Antibody Fv variants against a Eubacteriales ubiquitin-like domain

The target is a ubiquitin-like domain-containing protein from Eubacteriales, and the sequence used here may be just one domain of it.

Target sequence: MDKINVEVIVPAINKKYEFLLPIVMKVNVAKQLMTGIVCNLEGINFDNENLMLCYIDKGEEIGSNLSIEEAGIKDGSKLLMV

Starting Fv: VH: QVQLQESGPGLVKPSETLSLTCTVSGFSKGNAYYHWVRQAPGKGLEWLGVILDSGNTDYNTPFTSRLTISVDTSKNQFSLKLSSVTAADTAVYYCARVDLIMREHWGQGTLVTVSS VL: EIVLTQSPDFQSVTPKEKVTITCRASQSVSTNLHWYQQKPDQSPKLLIKHATTRESGIPSRFSGSGSGTDFTLTINSLEAEDAATYYCQQDYGSTITFGQGTKLEIK

Modelled complex:
Amino acid sequence: MDKINVEVIVPAINKKYEFLLPIVMKVNVAKQLMTGIVCNLEGINFDNENLMLCYIDKGEEIGSNLSIEEAGIKDGSKLLMV
Amino acid sequence: QVQLQESGPGLVKPSETLSLTCTVSGFSKGNAYYHWVRQAPGKGLEWLGVILDSGNTDYNTPFTSRLTISVDTSKNQFSLKLSSVTAADTAVYYCARVDLIMREHWGQGTLVTVSS
Amino acid sequence: EIVLTQSPDFQSVTPKEKVTITCRASQSVSTNLHWYQQKPDQSPKLLIKHATTRESGIPSRFSGSGSGTDFTLTINSLEAEDAATYYCQQDYGSTITFGQGTKLEIK
């Protein structure tokens, strides 16, 4: 399976993270997993239900039922978690 | 702390199926990449394949007809079956877990010998 | 298939010297090239991920460089415990491959 490197920016804590995501993974699954990892790394408690994963260039929320590939996310893409 | 342990028979006869299980313990919840890698005595590392918690797999090309990797998330286990083995399949077999931020944990490896 | 070719295959080295190991990919792997250390009778250990990023707990004497097809692992001021076999590994595309390995021994 193909995997891509994605930078996820979390403005609420002024942090960035690089994730290795399978292109077949659903966006909602990726968001849940990345939120859990960020919370674990920072010792904080984000509510995944209140966060959006957005395209950095467009500012719009990424469709949660799309795969990473279907959402047009590519190697080196930058996303916002807000 | 995450720990991985390979288990299964250390001796397999030619033409039979090599079957191994990797048990993952001491970790927090979350999907990861679950790999099998082998190393023939005195040789380099050879990647066999990967499975996600979803059951999605990818196999190294030479093994696509003989290799099955499966996962049982309820038992925190993933497994390897390699059919029609020959002496060339004699190796130390490693399991490894890699999370989405590339934190890695490897088992200690288990030697499987294919011999008559 | 992406073939990784390491150089040298073997090197006998004196402590405190600088050691350079190269890895050449048969086609571009961008920065998806990682370096592992393996000591006798042990599982591999990740040293450098994404060509240049040291893994947590790895001493600063280890560094990585390169992108595309040509990559280098450098050990500045070799220590006795660095005697091991070193592998490069790529995960660009759908399959993973390793280099053939570079064995370092202490003189």

The site takes in the target's N-terminal M1 and D2, strand residues K3 to N5 and E18 to P22, loop residues including M25 and D75, and a hydrophobic helix face formed by L33, I37 and L41. Antibody residues are always marked heavy or light, and unmarked residues belong to the target. Numbering is sequential along each chain.

In the starting design, heavy Y33 lies over the strands, heavy L100 and heavy I101 reach the helix, and heavy L52, heavy D58 and light S94 surround M1. All structures here are predictions, and the effects on binding are computed from their interfaces rather than measured. Each candidate is built on and compared with the working design, meaning the best one so far.

1. Heavy D58R in CDR-H2 and heavy I101N in CDR-H3 give a candidate that is predicted to bind more weakly. The original aspartate rests against M1 and hydrogen-bonds to its backbone, while the isoleucine contacts Y17, F19 and I37. The mutant has no reliable placement, so its contacts are unknown. Reversing a charge beside the target's N-terminus could hurt, as could putting an amide on a hydrophobic patch, but the two effects cannot be separated.

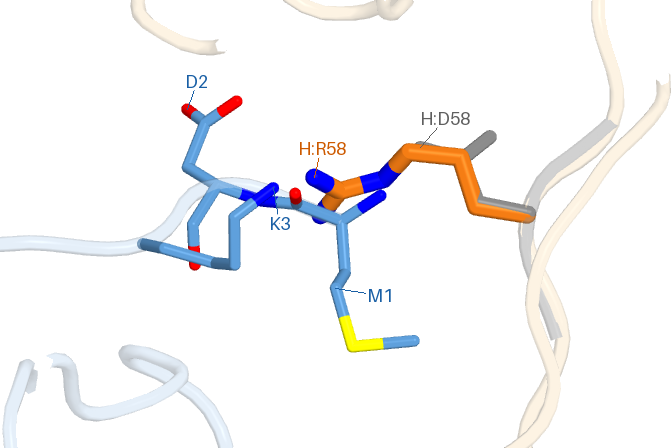
Heavy D58R, overlaid on the earlier design's pose, with the old side chain in gray, the new one in orange and target M1, D2 and K3 in blue. Each close-up shows one of several predicted models, with close polar atoms joined by dashes; only those that persist from model to model count as bonds in the text.

2. With heavy N56S in CDR-H2 and heavy R103L in CDR-H3, the Fv is predicted to bind more weakly. Both original residues are peripheral: the asparagine grazes M1 and V24, and the arginine just reaches N40 and L41. The new complex is too uncertain to interpret, and such slight contacts do little to explain the loss.

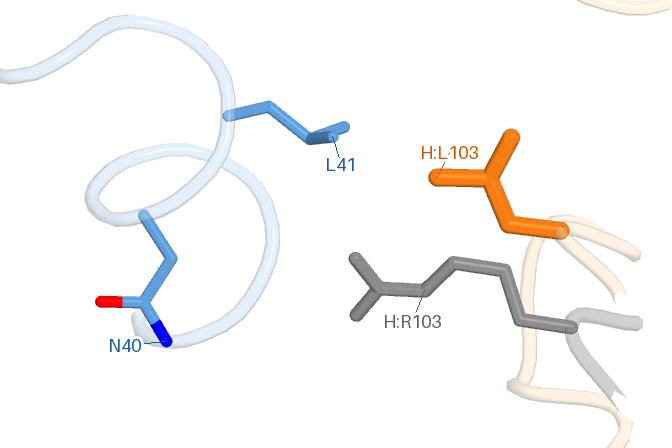
Heavy R103L beside target N40 and L41.

3. Heavy R103L on its own is also predicted to bind more weakly, so this mutation is enough to cause a loss. Again no dependable binding orientation emerges. The arginine may help through its charge or by supporting the shape of CDR-H3, although its glancing contact with N40 and L41 establishes neither.

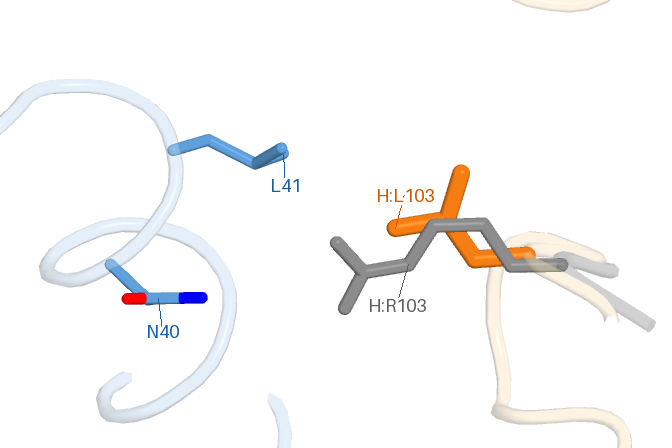
The single mutation heavy R103L, with target N40 and L41.

4. The candidate pairing heavy L100Y with heavy R103A, both in CDR-H3, is predicted to bind more weakly. Heavy L100 forms a main-chain hydrogen bond with the backbone of L20 and sets its side chain against L33 and I37. Tyrosine may be too bulky or polar for that spot. However, there is no trustworthy model to check, and losing the arginine could also account for the result.

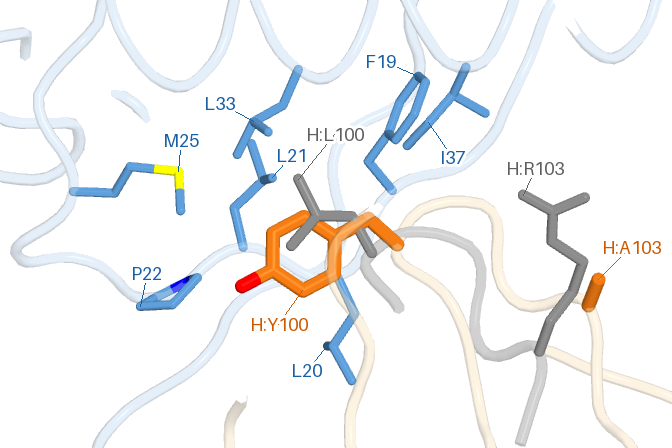
Heavy L100Y and heavy R103A, with target residues including F19, L20, L33 and I37.

5. Heavy L100A alone leaves the Fv predicted to bind more weakly. Alanine could in principle keep the backbone hydrogen bond to L20, but its methyl group has little of leucine's reach toward L33 and I37. The mutant's position is uncertain, so it is an inference that the leucine side chain helps hold the loop on the helix.

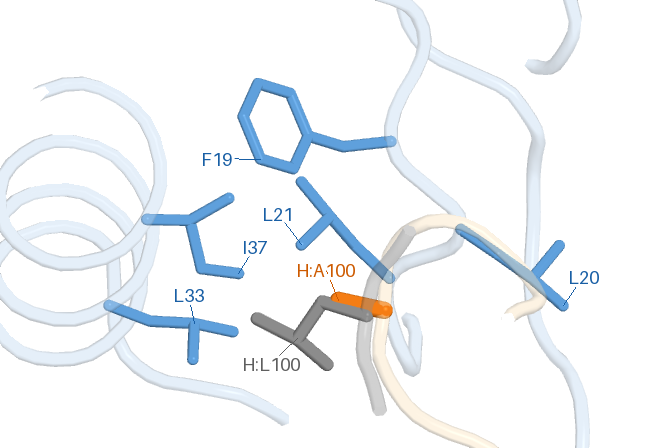
Heavy L100A among target F19, L20, L21, L33 and I37.

6. Combining heavy Y33W in CDR-H1 with heavy R103L produces an Fv predicted to bind more weakly. The tyrosine lies against K3, L20 and P22 and hydrogen-bonds to the L20 backbone. Tryptophan is larger and places its donor differently, but the prediction does not settle how this candidate sits. Since heavy R103L is unfavorable by itself, little can be concluded about tryptophan.

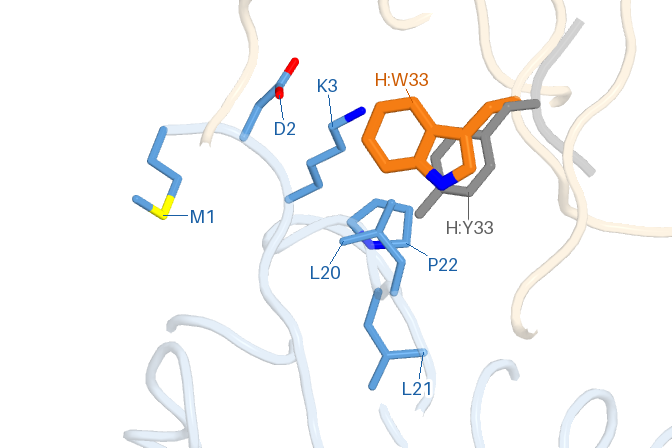
Heavy Y33W near target K3, L20 and P22.

7. Heavy Y33H, together with heavy L52M in CDR-H2, is predicted to bind more weakly. The original residues both contact P22, and the leucine also covers M1. Histidine has a shorter reach than tyrosine and methionine is more flexible than leucine, so either could loosen this patch, though no credible pose is available to show it. The starting Fv remains the working design.

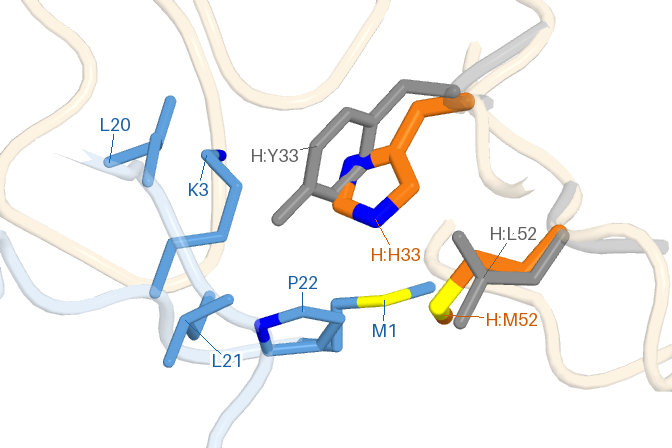
Heavy Y33H and heavy L52M, overlaid on the earlier design's pose, with target M1, K3, L20 and P22.

8. Heavy N31Y in CDR-H1 is predicted to bind much more tightly. Asparagine contacts only L33, whereas tyrosine spans P22, M25 and L33. Light H50 also picks up packing against N5. The likely explanation is that a broad aromatic ring covers this nonpolar surface far better than a small amide does. This candidate becomes the working design.

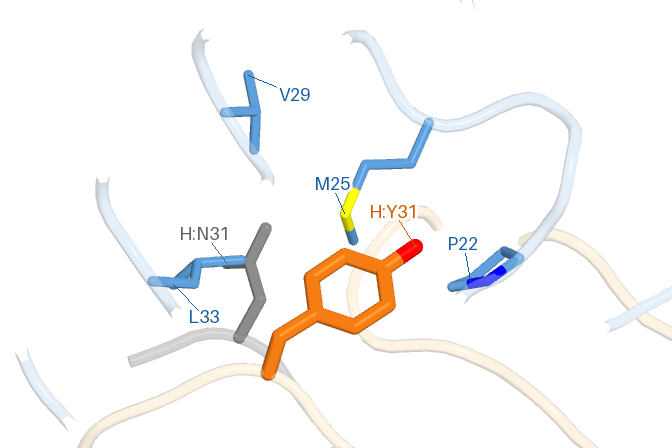
Heavy N31Y with target P22, M25, V29 and L33.

9. With light N32R in CDR-L1, the Fv is predicted to bind more tightly. The asparagine's hydrogen bond to N5 gives way to a salt bridge with D75 and a hydrogen bond to the K3 backbone. Arginine also brings its positive charge close to that of K3, but pairing with the acidic loop residue apparently outweighs the repulsion. The mutation is carried forward.

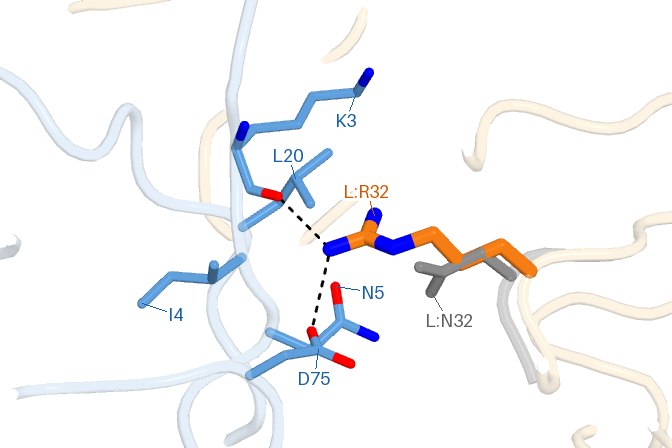
Light N32R near target K3, N5 and D75.

10. Heavy Y33S plus heavy L52I is predicted to bind much more weakly, and neither mutation is kept. The candidate cannot be placed on the target with confidence. Serine lacks the ring that covers K3, L20 and P22 and is probably too short to reach the L20 backbone. Isoleucine branches closer to the main chain than leucine and may fit differently against M1 and P22. The serine is the larger chemical change, but its share of the loss is unknown.

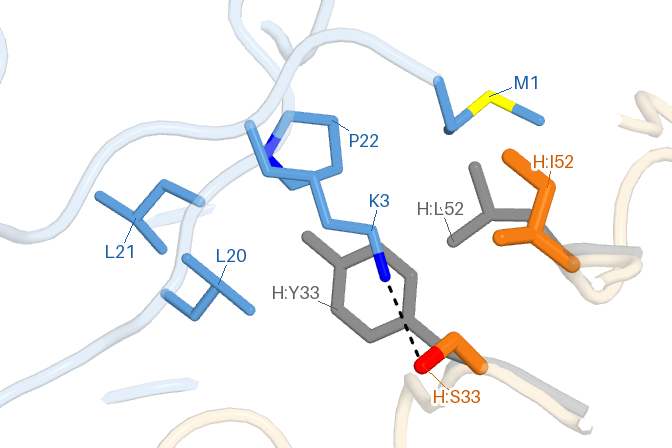
Heavy Y33S and heavy L52I beside target M1, K3, L20 and P22.

11. Heavy I101L in CDR-H3 and light T95L in CDR-L3 yield a candidate predicted to bind more tightly. Heavy L101 keeps the contacts with F19 and I37 and extends to L41, suggesting that leucine's shape better suits the helix face. Light L95 brushes M1, where threonine has no consistent contact. Meanwhile, light R32 loses its hydrogen bond to the K3 backbone. Added hydrophobic contact is a plausible cause, although neither mutation is tested alone. Both enter the working design.

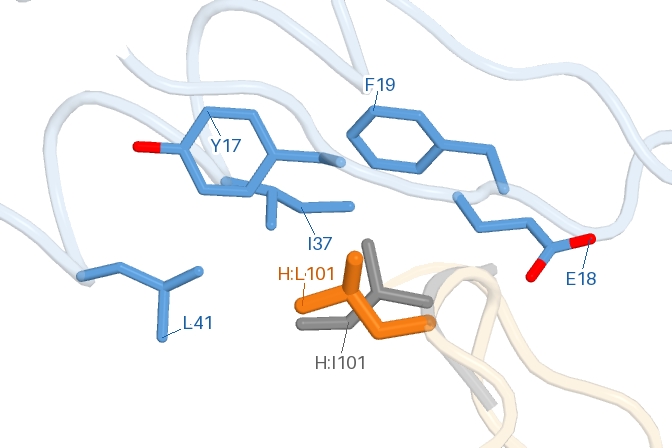
Heavy I101L with target F19, I37 and L41.

12. Carrying heavy T57Y in CDR-H2 and heavy M102S in CDR-H3, the Fv is predicted to bind more tightly. Heavy position 57 only skims M1 with either side chain. The methionine lies against E18 and L20, while the serine replacing it makes just marginal contact with N5 and L20. Direct packing therefore shrinks, and the contacts do not explain the gain. Both mutations are retained.

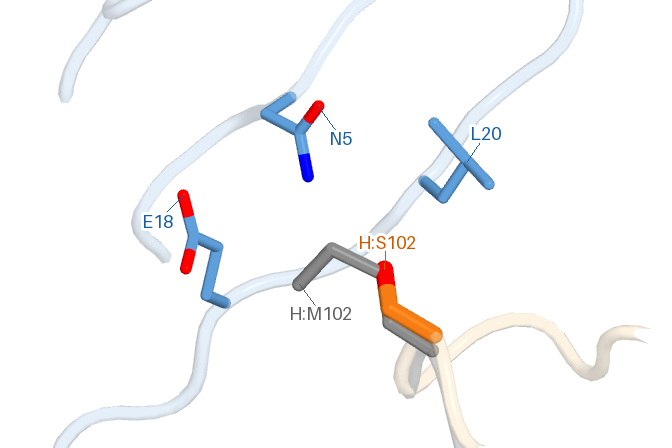
Heavy M102S near target N5, E18 and L20.

13. The CDR-H2 pair heavy L52N and heavy D58G is predicted to bind far more weakly. Asparagine gives up the leucine's packing on M1 and scarcely reaches P22, while glycine loses both the aspartate's packing and its hydrogen bond to M1. The light chain is affected too: light S94 loses its backbone bond to M1, light D91 its packing on K3, and light R32 its bond to N5. New contacts elsewhere, including heavy Y31 with P22, evidently fail to offset a looser hold on the target's N-terminus. The working design is unchanged.

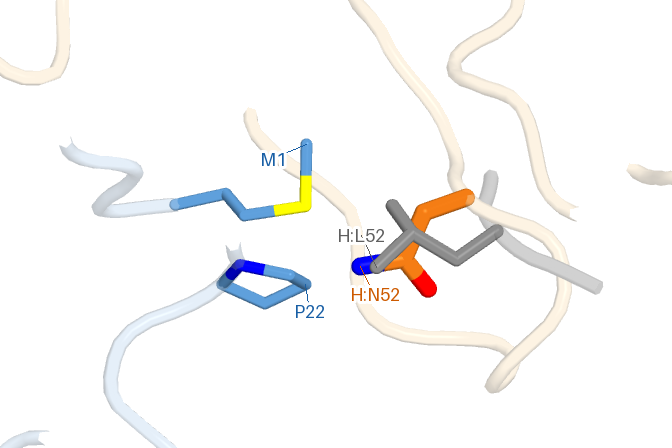
Heavy L52N beside target M1 and P22.

14. Light L95M in CDR-L3 is predicted to bind about as tightly as the working design. The leucine's faint contact with M1 disappears, as does a hydrogen bond from the light S94 backbone to D2. Neither seems to contribute much in this setting. Leucine stays.

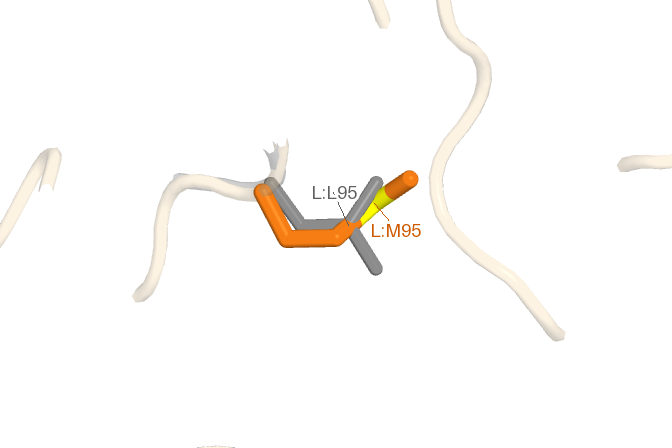
Light L95M, with no target residue close enough to be drawn.

15. Light Y92R, also in CDR-L3, leaves predicted binding essentially unchanged. Neither side chain makes a persistent contact with the target, which probably explains why an aromatic ring can be exchanged for a positive charge with so little effect. The mutation is not adopted.

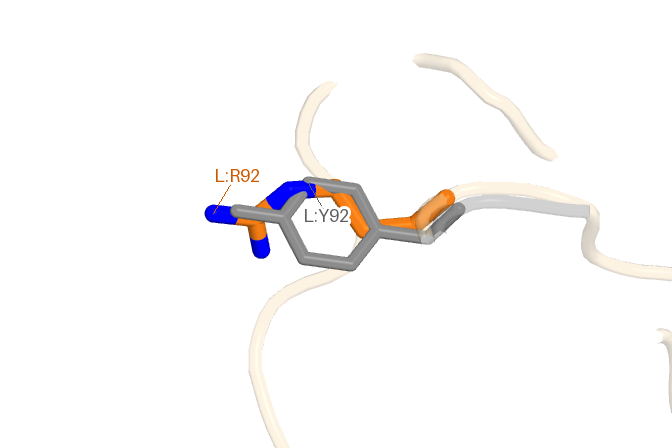
Light Y92R, with no target residue within drawing range.

16. The candidate with heavy D58A and light R32I is predicted to bind much more weakly. Alanine loses the hydrogen bond to M1 and hardly touches that residue. Isoleucine sits against D75 but can supply neither the salt bridge nor the N5 hydrogen bond that arginine makes in the working design. Light H50 also trades its N5 hydrogen bond for packing, and heavy L101 loses L41. Removing polar partners in two places probably drives the loss, in unknown proportions, and both mutations are dropped.

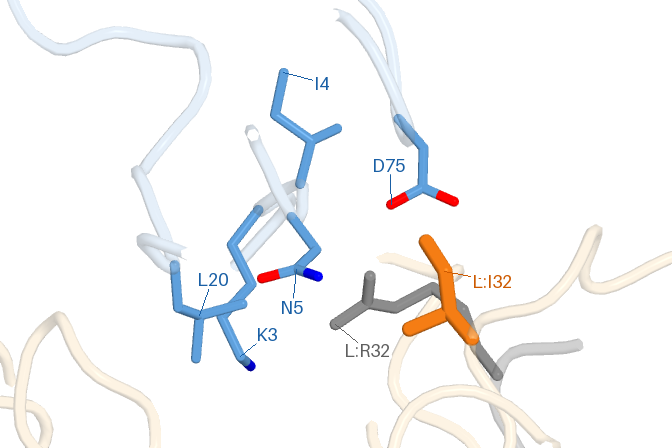
Light R32I near target K3, N5 and D75.

17. Heavy Y33Q, combined with light H50N in CDR-L2, is predicted to bind far more weakly. Glutamine still contacts K3 but loses L20, P22 and the hydrogen bond to the L20 backbone. Light N50 preserves the histidine's hydrogen bond to N5. Elsewhere, light D91 loses its salt bridge with K3, and light R32 switches its hydrogen bond from N5 to the K3 backbone. The contacts point toward the missing tyrosine, though the paired mutation prevents a firm attribution. Neither is kept.

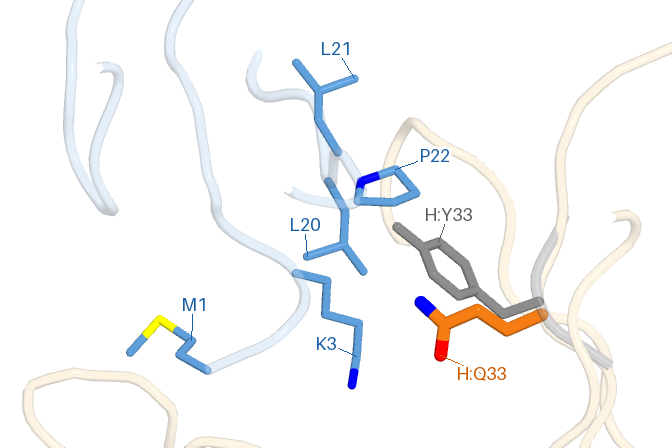
Heavy Y33Q with target K3, L20 and P22.

The best design overall is candidate 12, which is predicted to bind much more tightly than the start and has a confidently modelled interface. It carries heavy N31Y, heavy T57Y, heavy I101L, heavy M102S, light N32R and light T95L.

Final Fv: VH: QVQLQESGPGLVKPSETLSLTCTVSGFSKGYAYYHWVRQAPGKGLEWLGVILDSGNYDYNTPFTSRLTISVDTSKNQFSLKLSSVTAADTAVYYCARVDLLSREHWGQGTLVTVSS VL: EIVLTQSPDFQSVTPKEKVTITCRASQSVSTRLHWYQQKPDQSPKLLIKHATTRESGIPSRFSGSGSGTDFTLTINSLEAEDAATYYCQQDYGSLITFGQGTKLEIK

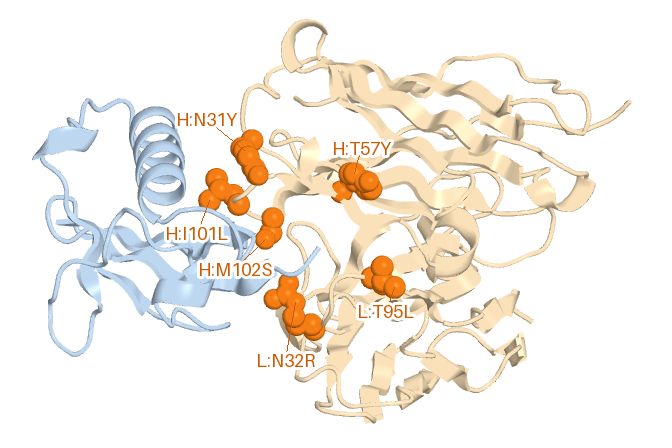
The whole final complex, with the target in pale blue, the Fv in pale orange and side chains that differ from the start as orange spheres.

Against this target, the predictions favor broad hydrophobic coverage of the helix and its surroundings. That means an aromatic ring at heavy 31 over M25 and L33, leucine at heavy 100 against L33 and I37, and leucine at heavy 101 against F19, I37 and L41. On the strands they favor tyrosine at heavy 33, which combines packing with a hydrogen bond to the L20 backbone, although every replacement for it is tested alongside another mutation.

Around M1, the favored arrangement is a nonpolar heavy L52 with hydrogen bonds from heavy D58 and the backbone of light S94. The polar patch is best matched by complementary partners: light R32 for D75, light D91 for K3 and light H50 for N5. Light positions 92 and 95 appear more tolerant.

The predictions argue against shrinking heavy L100 to alanine, replacing heavy Y33, or stripping away the partners of M1 and D75. They also favor keeping heavy R103 and the pairing of heavy Y57 with heavy S102, even though their direct contacts with the target are too slight to explain why.